Engineer: How does a nanobody grip a site that combines an acidic helix, exposed strand backbone and nonpolar patches? The target is a Roadblock/LAMTOR2 domain-containing protein from Methanobacteriaceae.

Target sequence: MRPISEQICEVLEDMQERADIKESYVIRKDGLIFTSSNPHVKNQRIAAMSASLLEIGKKTLEDVGNDDLKRLLITGDKIQIIIMGFSSVALVCSMNSNTNTGMVFLRMKKAVEEIYDIMREAYGSDAI

Starting nanobody, numbered sequentially along its chain: QLQLVESGGGLVQPGGSLRLSCEASGFTFSRANMAWYRQAPGKQRELVAFISGGGDTEYADSVKGRFTISRDNAKNTVYLQMNSLRPEDTAIYYCAKVFYSEENGISSYWGKGTPVTVSS

Computed backbone of the complex, before any changes:
Amino acid sequence: MRPISEQICEVLEDMQERADIKESYVIRKDGLIFTSSNPHVKNQRIAAMSASLLEIGKKTLEDVGNDDLKRLLITGDKIQIIIMGFSSVALVCSMNSNTNTGMVFLRMKKAVEEIYDIMREAYGSDAI
Amino acid sequence: QLQLVESGGGLVQPGGSLRLSCEASGFTFSRANMAWYRQAPGKQRELVAFISGGGDTEYADSVKGRFTISRDNAKNTVYLQMNSLRPEDTAIYYCAKVFYSEENGISSYWGKGTPVTVSS
Repeated sequence: MRPISEQICEVLEDMQERADIKESYVIRKDGLIFTSSNPHVKNQRIAAMSASLLEIGKKTLEDVGNDDLKRLLITGDKIQIIIMGFSSVALVCSMNSNTNTGMVFLRMKKAVEEIYDIMREAYGSDAI
Repeated sequence: QLQLVESGGGLVQPGGSLRLSCEASGFTFSRANMAWYRQAPGKQRELVAFISGGGDTEYADSVKGRFTISRDNAKNTVYLQMNSLRPEDTAIYYCAKVFYSEENGISSYWGKGTPVTVSS
């Protein structure tokens, strides 16, 4: 059986090509990077900050409307970041601010489903 | 299925040139980060050159100015142009796909390697 990190990396690479995403990371909700297509992960801070933002977003929707968080979109002048939580992990993608976010959402949702299936087959449903 | 097949190694005199090729398959090559590593007998494998999916390059200090990494995404191929070769460049040269994993940090899938000998 191939390492799940290899399989997840291939999913990330395909997603990045199809949606014109610059960088992507699978992070643990405790703020550590699990896998990235970028071998030079110099900045664990993106994982820690993304995990914190997910918790804040989750709490905000719970307090305002007893609703579940689907995703976060962070838009700057030059870059955008989209974060999707699923199970015990999250998918973090960065891209140019002019990238078509509708296409990115679609491709990220597909990638999340593929990554979830990879992790479930490796660890079982209880562990994730 | 992921495969990396190196070619172009051989015997060359000091000051000579070689061009290594690495044909890749089984992954989205245009977004993959690729590298050449080398291992001389009795030494640890070392990074020679890196090229990102976007074409950004990095080189070991020992090869700067002499070696050039490049990629052709249409051919799913990474190249290493080696000029002004020296006896200390003698090694097995490995093509690698590189990424990050929690288990290993910088993680690599390696080709089988192509030998390069620089000798008078």

Analyst: Every structure and effect here is predicted, and none rests on binding measurements.

Engineer: What does N33Y do in CDR1? The asparagine hydrogen-bonds to the target's S37 backbone and touches P39.

Analyst: Predicted affinity is higher, and the replacement is kept. Tyrosine lies against target S37, N38 and P39 and hydrogen-bonds to E23 and N38, so it probably covers this loop more fully.

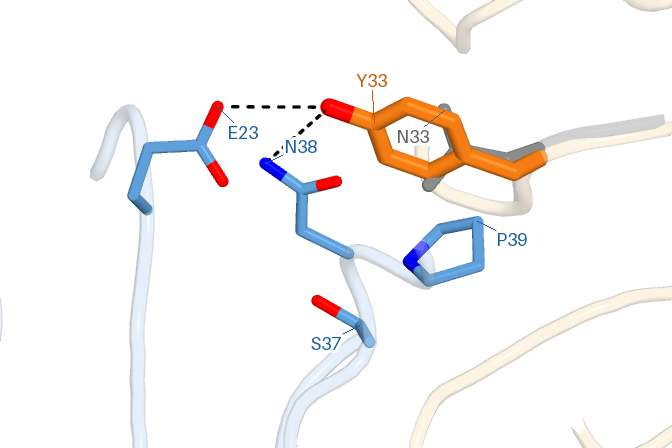
N33Y, with the old side chain gray, the new one orange, and target E23, S37, N38 and P39 blue. In every panel, a dashed line is a polar contact in that particular model; the text counts only contacts that most of the models share.

Engineer: And R31H? This CDR1 arginine touches target E13, Q16 and E17, forms salt bridges with E17 and D20, and hydrogen-bonds to the Q16 and I21 backbones.

Analyst: The calculation disfavors it against the best design so far. Histidine only rests on Q16 and E17, apparently lacking the reach and charge for that network.

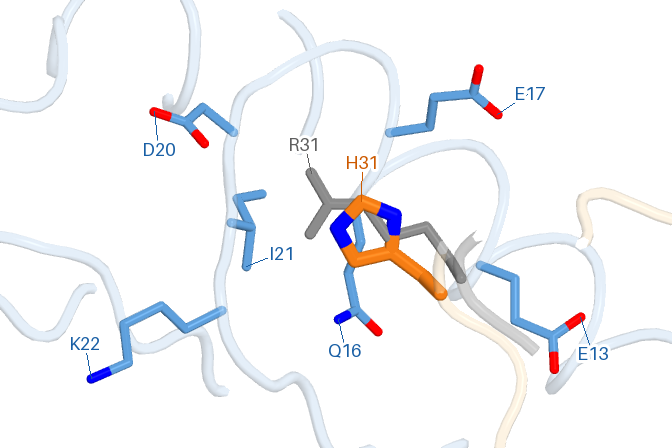
R31H beside target Q16, E17, D20 and I21.

Engineer: In CDR3, E102 forms a salt bridge with target R28 and pairs backbones with F34. What about E102F?

Analyst: It is predicted to be harmless but brings no gain, so glutamate stays. Phenylalanine retains the backbone bond and contacts target R28, L32 and F34. Nonpolar contact may offset the lost salt bridge.

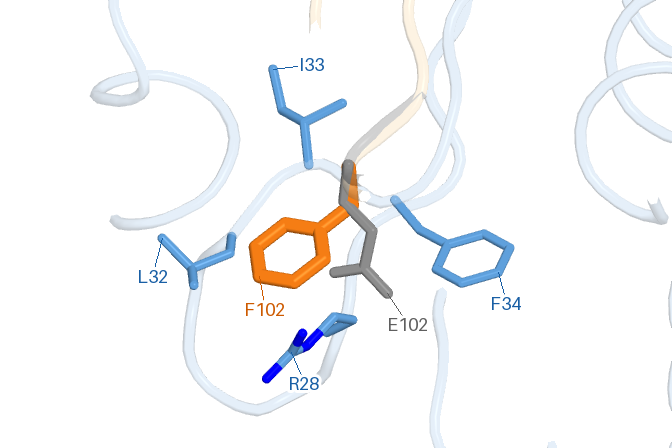
E102F beside target R28, L32 and F34.

Engineer: Nearby, binder Y100 touches target I33 and P39, pairs backbones with S36 and hydrogen-bonds to Q44. How does Y100I fare?

Analyst: This mutant is far less likely to bind, by the model. Isoleucine keeps the backbone bond and meets I33, N38 and P39, but misses Q44. A short, branched group seems a poor substitute for the long ring.

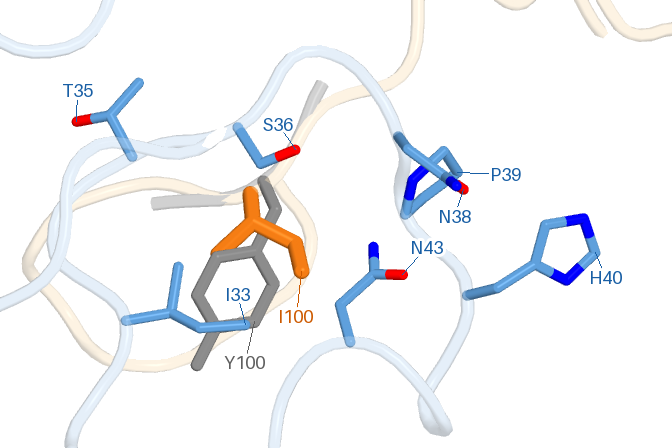
Y100I among target I33, S36, N38 and P39.

Engineer: What happens with T28R, where the CDR1 threonine sits against target E13 and E17?

Analyst: Predicted affinity is lower. Arginine forms salt bridges with target D14 and E17 but approaches the positive R18, while binder R31 loses its bridge to E17. Repulsion and competition may outweigh the new pairings.

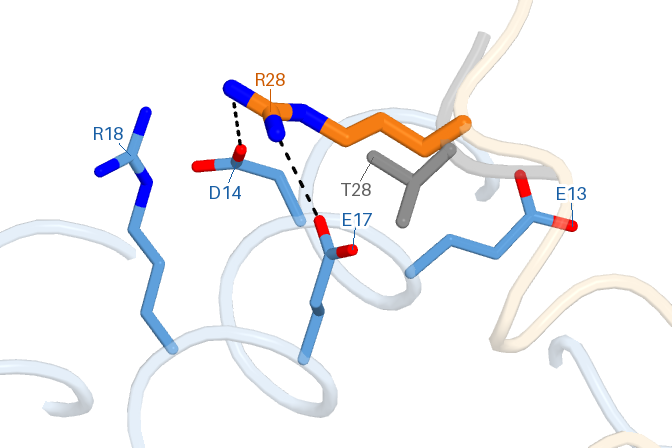
T28R near target E13, D14, E17 and R18.

Engineer: Suppose Y100K replaces the ring that contacts target I33, P39 and Q44.

Analyst: That is predicted to be harmful. Lysine holds onto S36 and P39 but loses I33 and Q44, and binder Y33 loses its bond to target E23. A flexible chain probably fills the space less well.

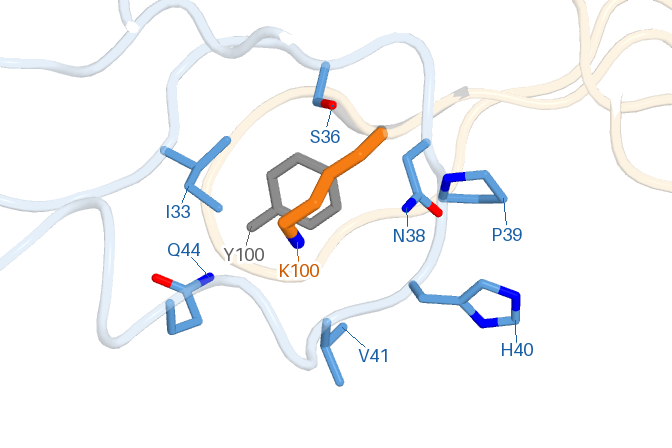
Y100K with target I33, S36, P39 and Q44.

Engineer: CDR1's S30 hydrogen-bonds to target E17. What does S30H do?

Analyst: It is strongly disfavored by the calculation. Histidine still bonds to E17 and leans against it, while binder Y100 loses its bond to target Q44. The contacts do not readily explain so large a drop.

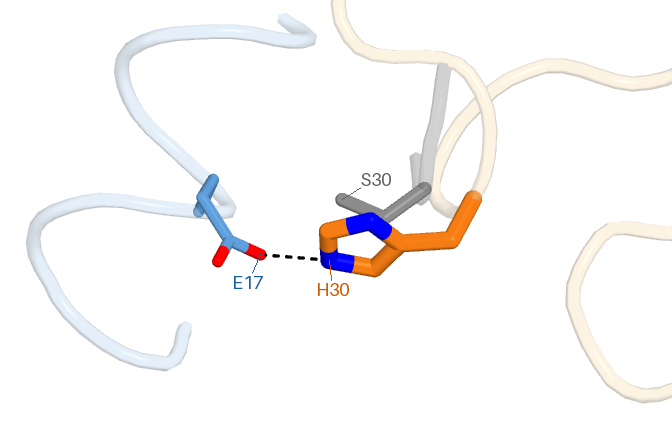
S30H next to target E17.

Engineer: How about R31K, at the arginine bridging target E17 and D20?

Analyst: By the model, binding is less likely. Lysine touches E13, Q16 and E17 without the salt bridges or backbone hydrogen bonds. This suggests that arginine's broad, hydrogen-donating tip matters beyond its charge.

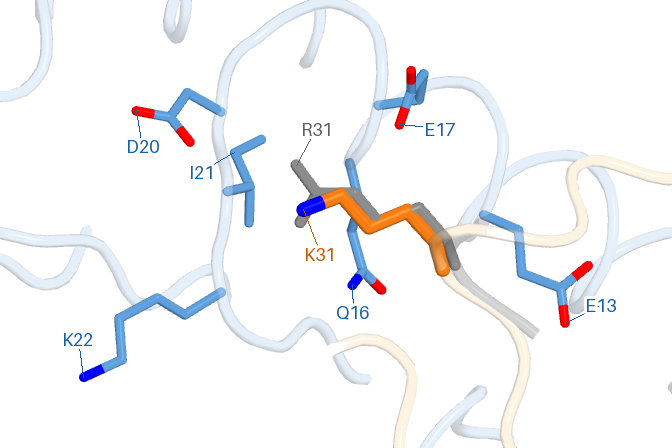
R31K facing target E13, Q16, E17 and D20.

Engineer: F99 in CDR3 lies against target S5, E6, C9 and S37. And F99W?

Analyst: The calculation favors it, so it joins N33Y in the best design so far. Tryptophan preserves those contacts and adds a hydrogen bond to S5, a plausible source of the gain, since phenylalanine's ring has no donor.

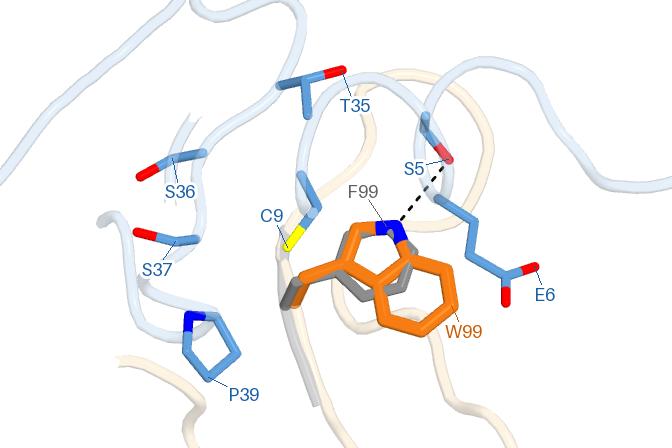
F99W beside target S5, E6, C9 and S37.

Engineer: With W99 present, binder Y100 touches target I33, S36, P39 and V41. What does Y100I do here?

Analyst: Predicted affinity is again much lower. Isoleucine retains S36 and P39 but loses I33 and V41, probably because it cannot span the patch.

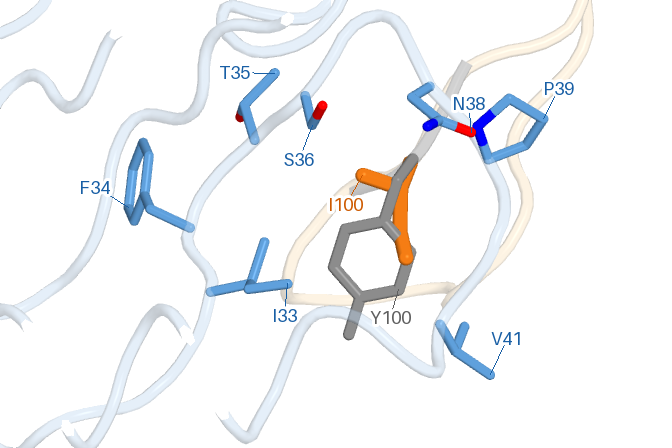
Y100I with target I33, S36, P39 and V41.

Engineer: Consider T28H with Y100S, changing the threonine on target E13 and E17 along with that same tyrosine.

Analyst: The pair is predicted to be very harmful. The model cannot place this mutant reliably, so its contacts are unknown. Losing the ring is a plausible cause, but the replacements cannot be separated.

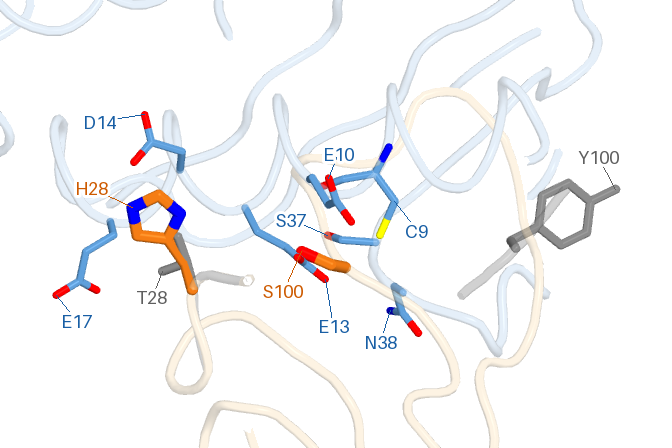
T28H and Y100S laid onto the earlier design's pose, near target E13, E17, S37 and N38.

Engineer: A32 in CDR1 only grazes target E13. What follows from A32L?

Analyst: Binding becomes far less likely, by the model. Leucine makes fuller contact with E13, which does not explain the loss. Its bulk might disturb the loop's shape.

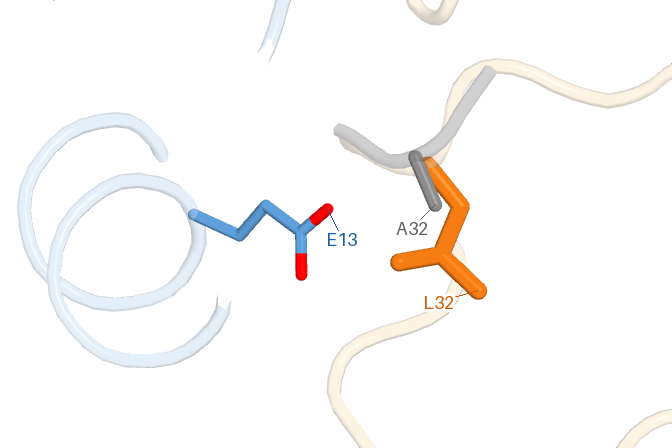
A32L next to target E13.

Engineer: What if S30H and R31S come together, at the serine bonded to target E17 and the arginine bridging E17 and D20?

Analyst: The calculation disfavors this mutant. Histidine hardly reaches E17, while serine bonds to the E13 and E17 backbones. The missing salt bridges may contribute, though it is unclear why the pair suffers less than S30H did alone on an earlier design.

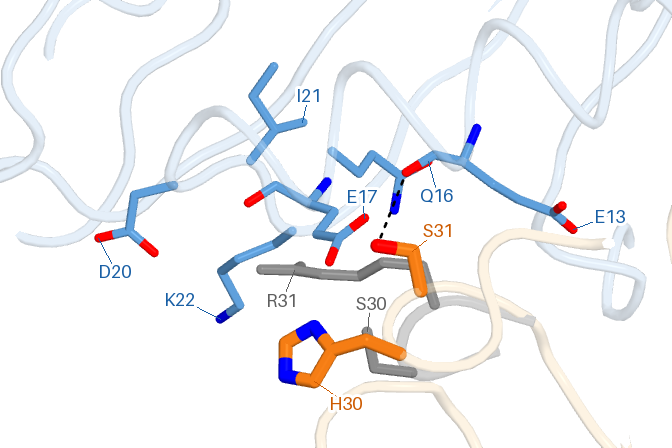
S30H and R31S near target E13, Q16, E17 and D20.

Engineer: And V98L with E102L in CDR3? The valine touches target P39, while the glutamate engages R28 and F34.

Analyst: Together they are predicted to be helpful, and both are carried forward. L98 stays on target P39. L102 gives up the salt bridge, keeps the backbone bond and nestles against target R28, L32 and F34. Nonpolar fit may improve, but neither replacement can be credited alone.

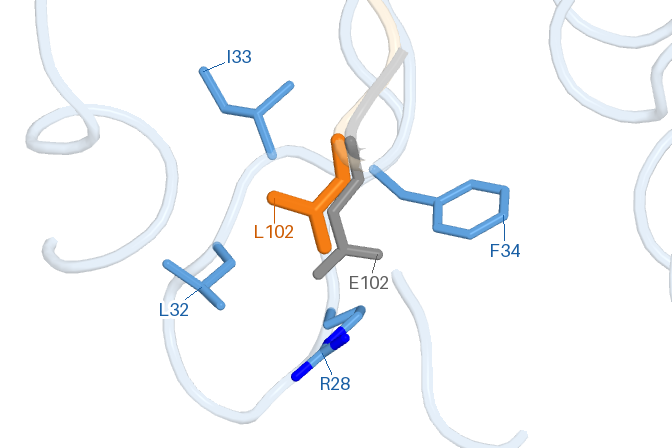
E102L beside target R28, L32 and F34.

Engineer: Binder Y100 now contacts target I33, T35, S36, P39 and V41 and bonds to Q44. How does Y100N compare?

Analyst: Its predicted affinity is far lower. Asparagine bonds to the S36 and P39 backbones but abandons I33, T35, V41 and Q44. A new hydrogen bond apparently cannot repay that lost coverage.

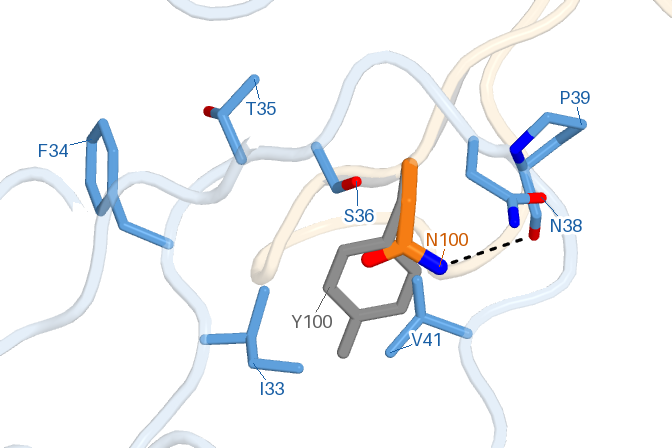
Y100N among target I33, T35, S36, P39 and V41.

Engineer: What about G26R with Y100E? The CDR1 glycine just brushes target E10, and the tyrosine has the contacts just described.

Analyst: The calculation strongly disfavors the combination. Arginine finds no lasting partner. Glutamate keeps target I33, S36 and P39 and bonds to N43, but loses T35, V41 and Q44, while binder Y33 and F50 also lose contacts. Charge on this partly nonpolar patch may be costly, although G26R could share the blame.

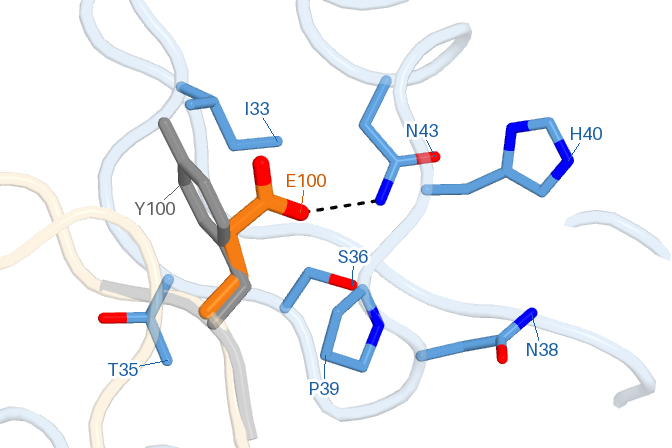
Y100E near target I33, S36, P39 and N43.

Engineer: Which design comes out best overall?

Analyst: The one carrying N33Y, V98L, F99W and E102L. By the model, it is far more likely to bind than the start, and its interface is confidently predicted.

Its sequence: QLQLVESGGGLVQPGGSLRLSCEASGFTFSRAYMAWYRQAPGKQRELVAFISGGGDTEYADSVKGRFTISRDNAKNTVYLQMNSLRPEDTAIYYCAKLWYSLENGISSYWGKGTPVTVSS

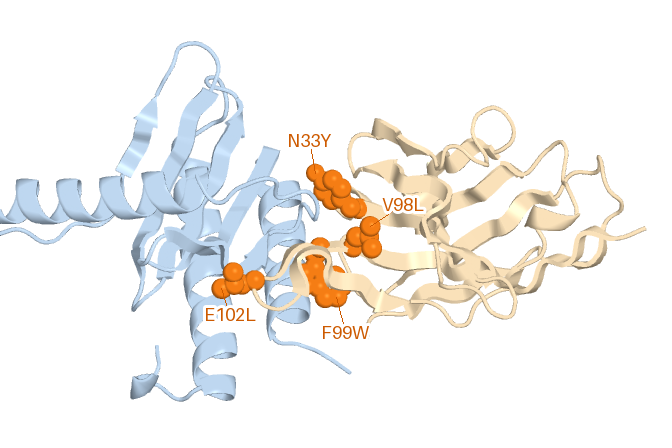
The final complex, with the target pale blue, the binder pale orange and side chains that differ from the start as orange spheres.

Engineer: So what does this target want from a binder?

Analyst: Along the target's acidic helix, the predictions favor binder R31 for salt bridges and hydrogen bonds, surrounded by compact T28, S30 and A32. Binder K97 pairs with target E13, though no mutant tests it.

They also favor aromatics that can hydrogen-bond: binder Y33 on the target loop around N38, W99 by target S5, and Y100 stretching from target I33 to Q44. CDR3 pairs its backbone with target F34 and S36, and leucines at binder positions 98 and 102 are favored together, with the salt bridge at 102 apparently dispensable.

The calculation argues against enlarging those compact CDR1 residues, treating any positive charge as equivalent to R31, or trading Y100 for an aliphatic, small polar or charged side chain.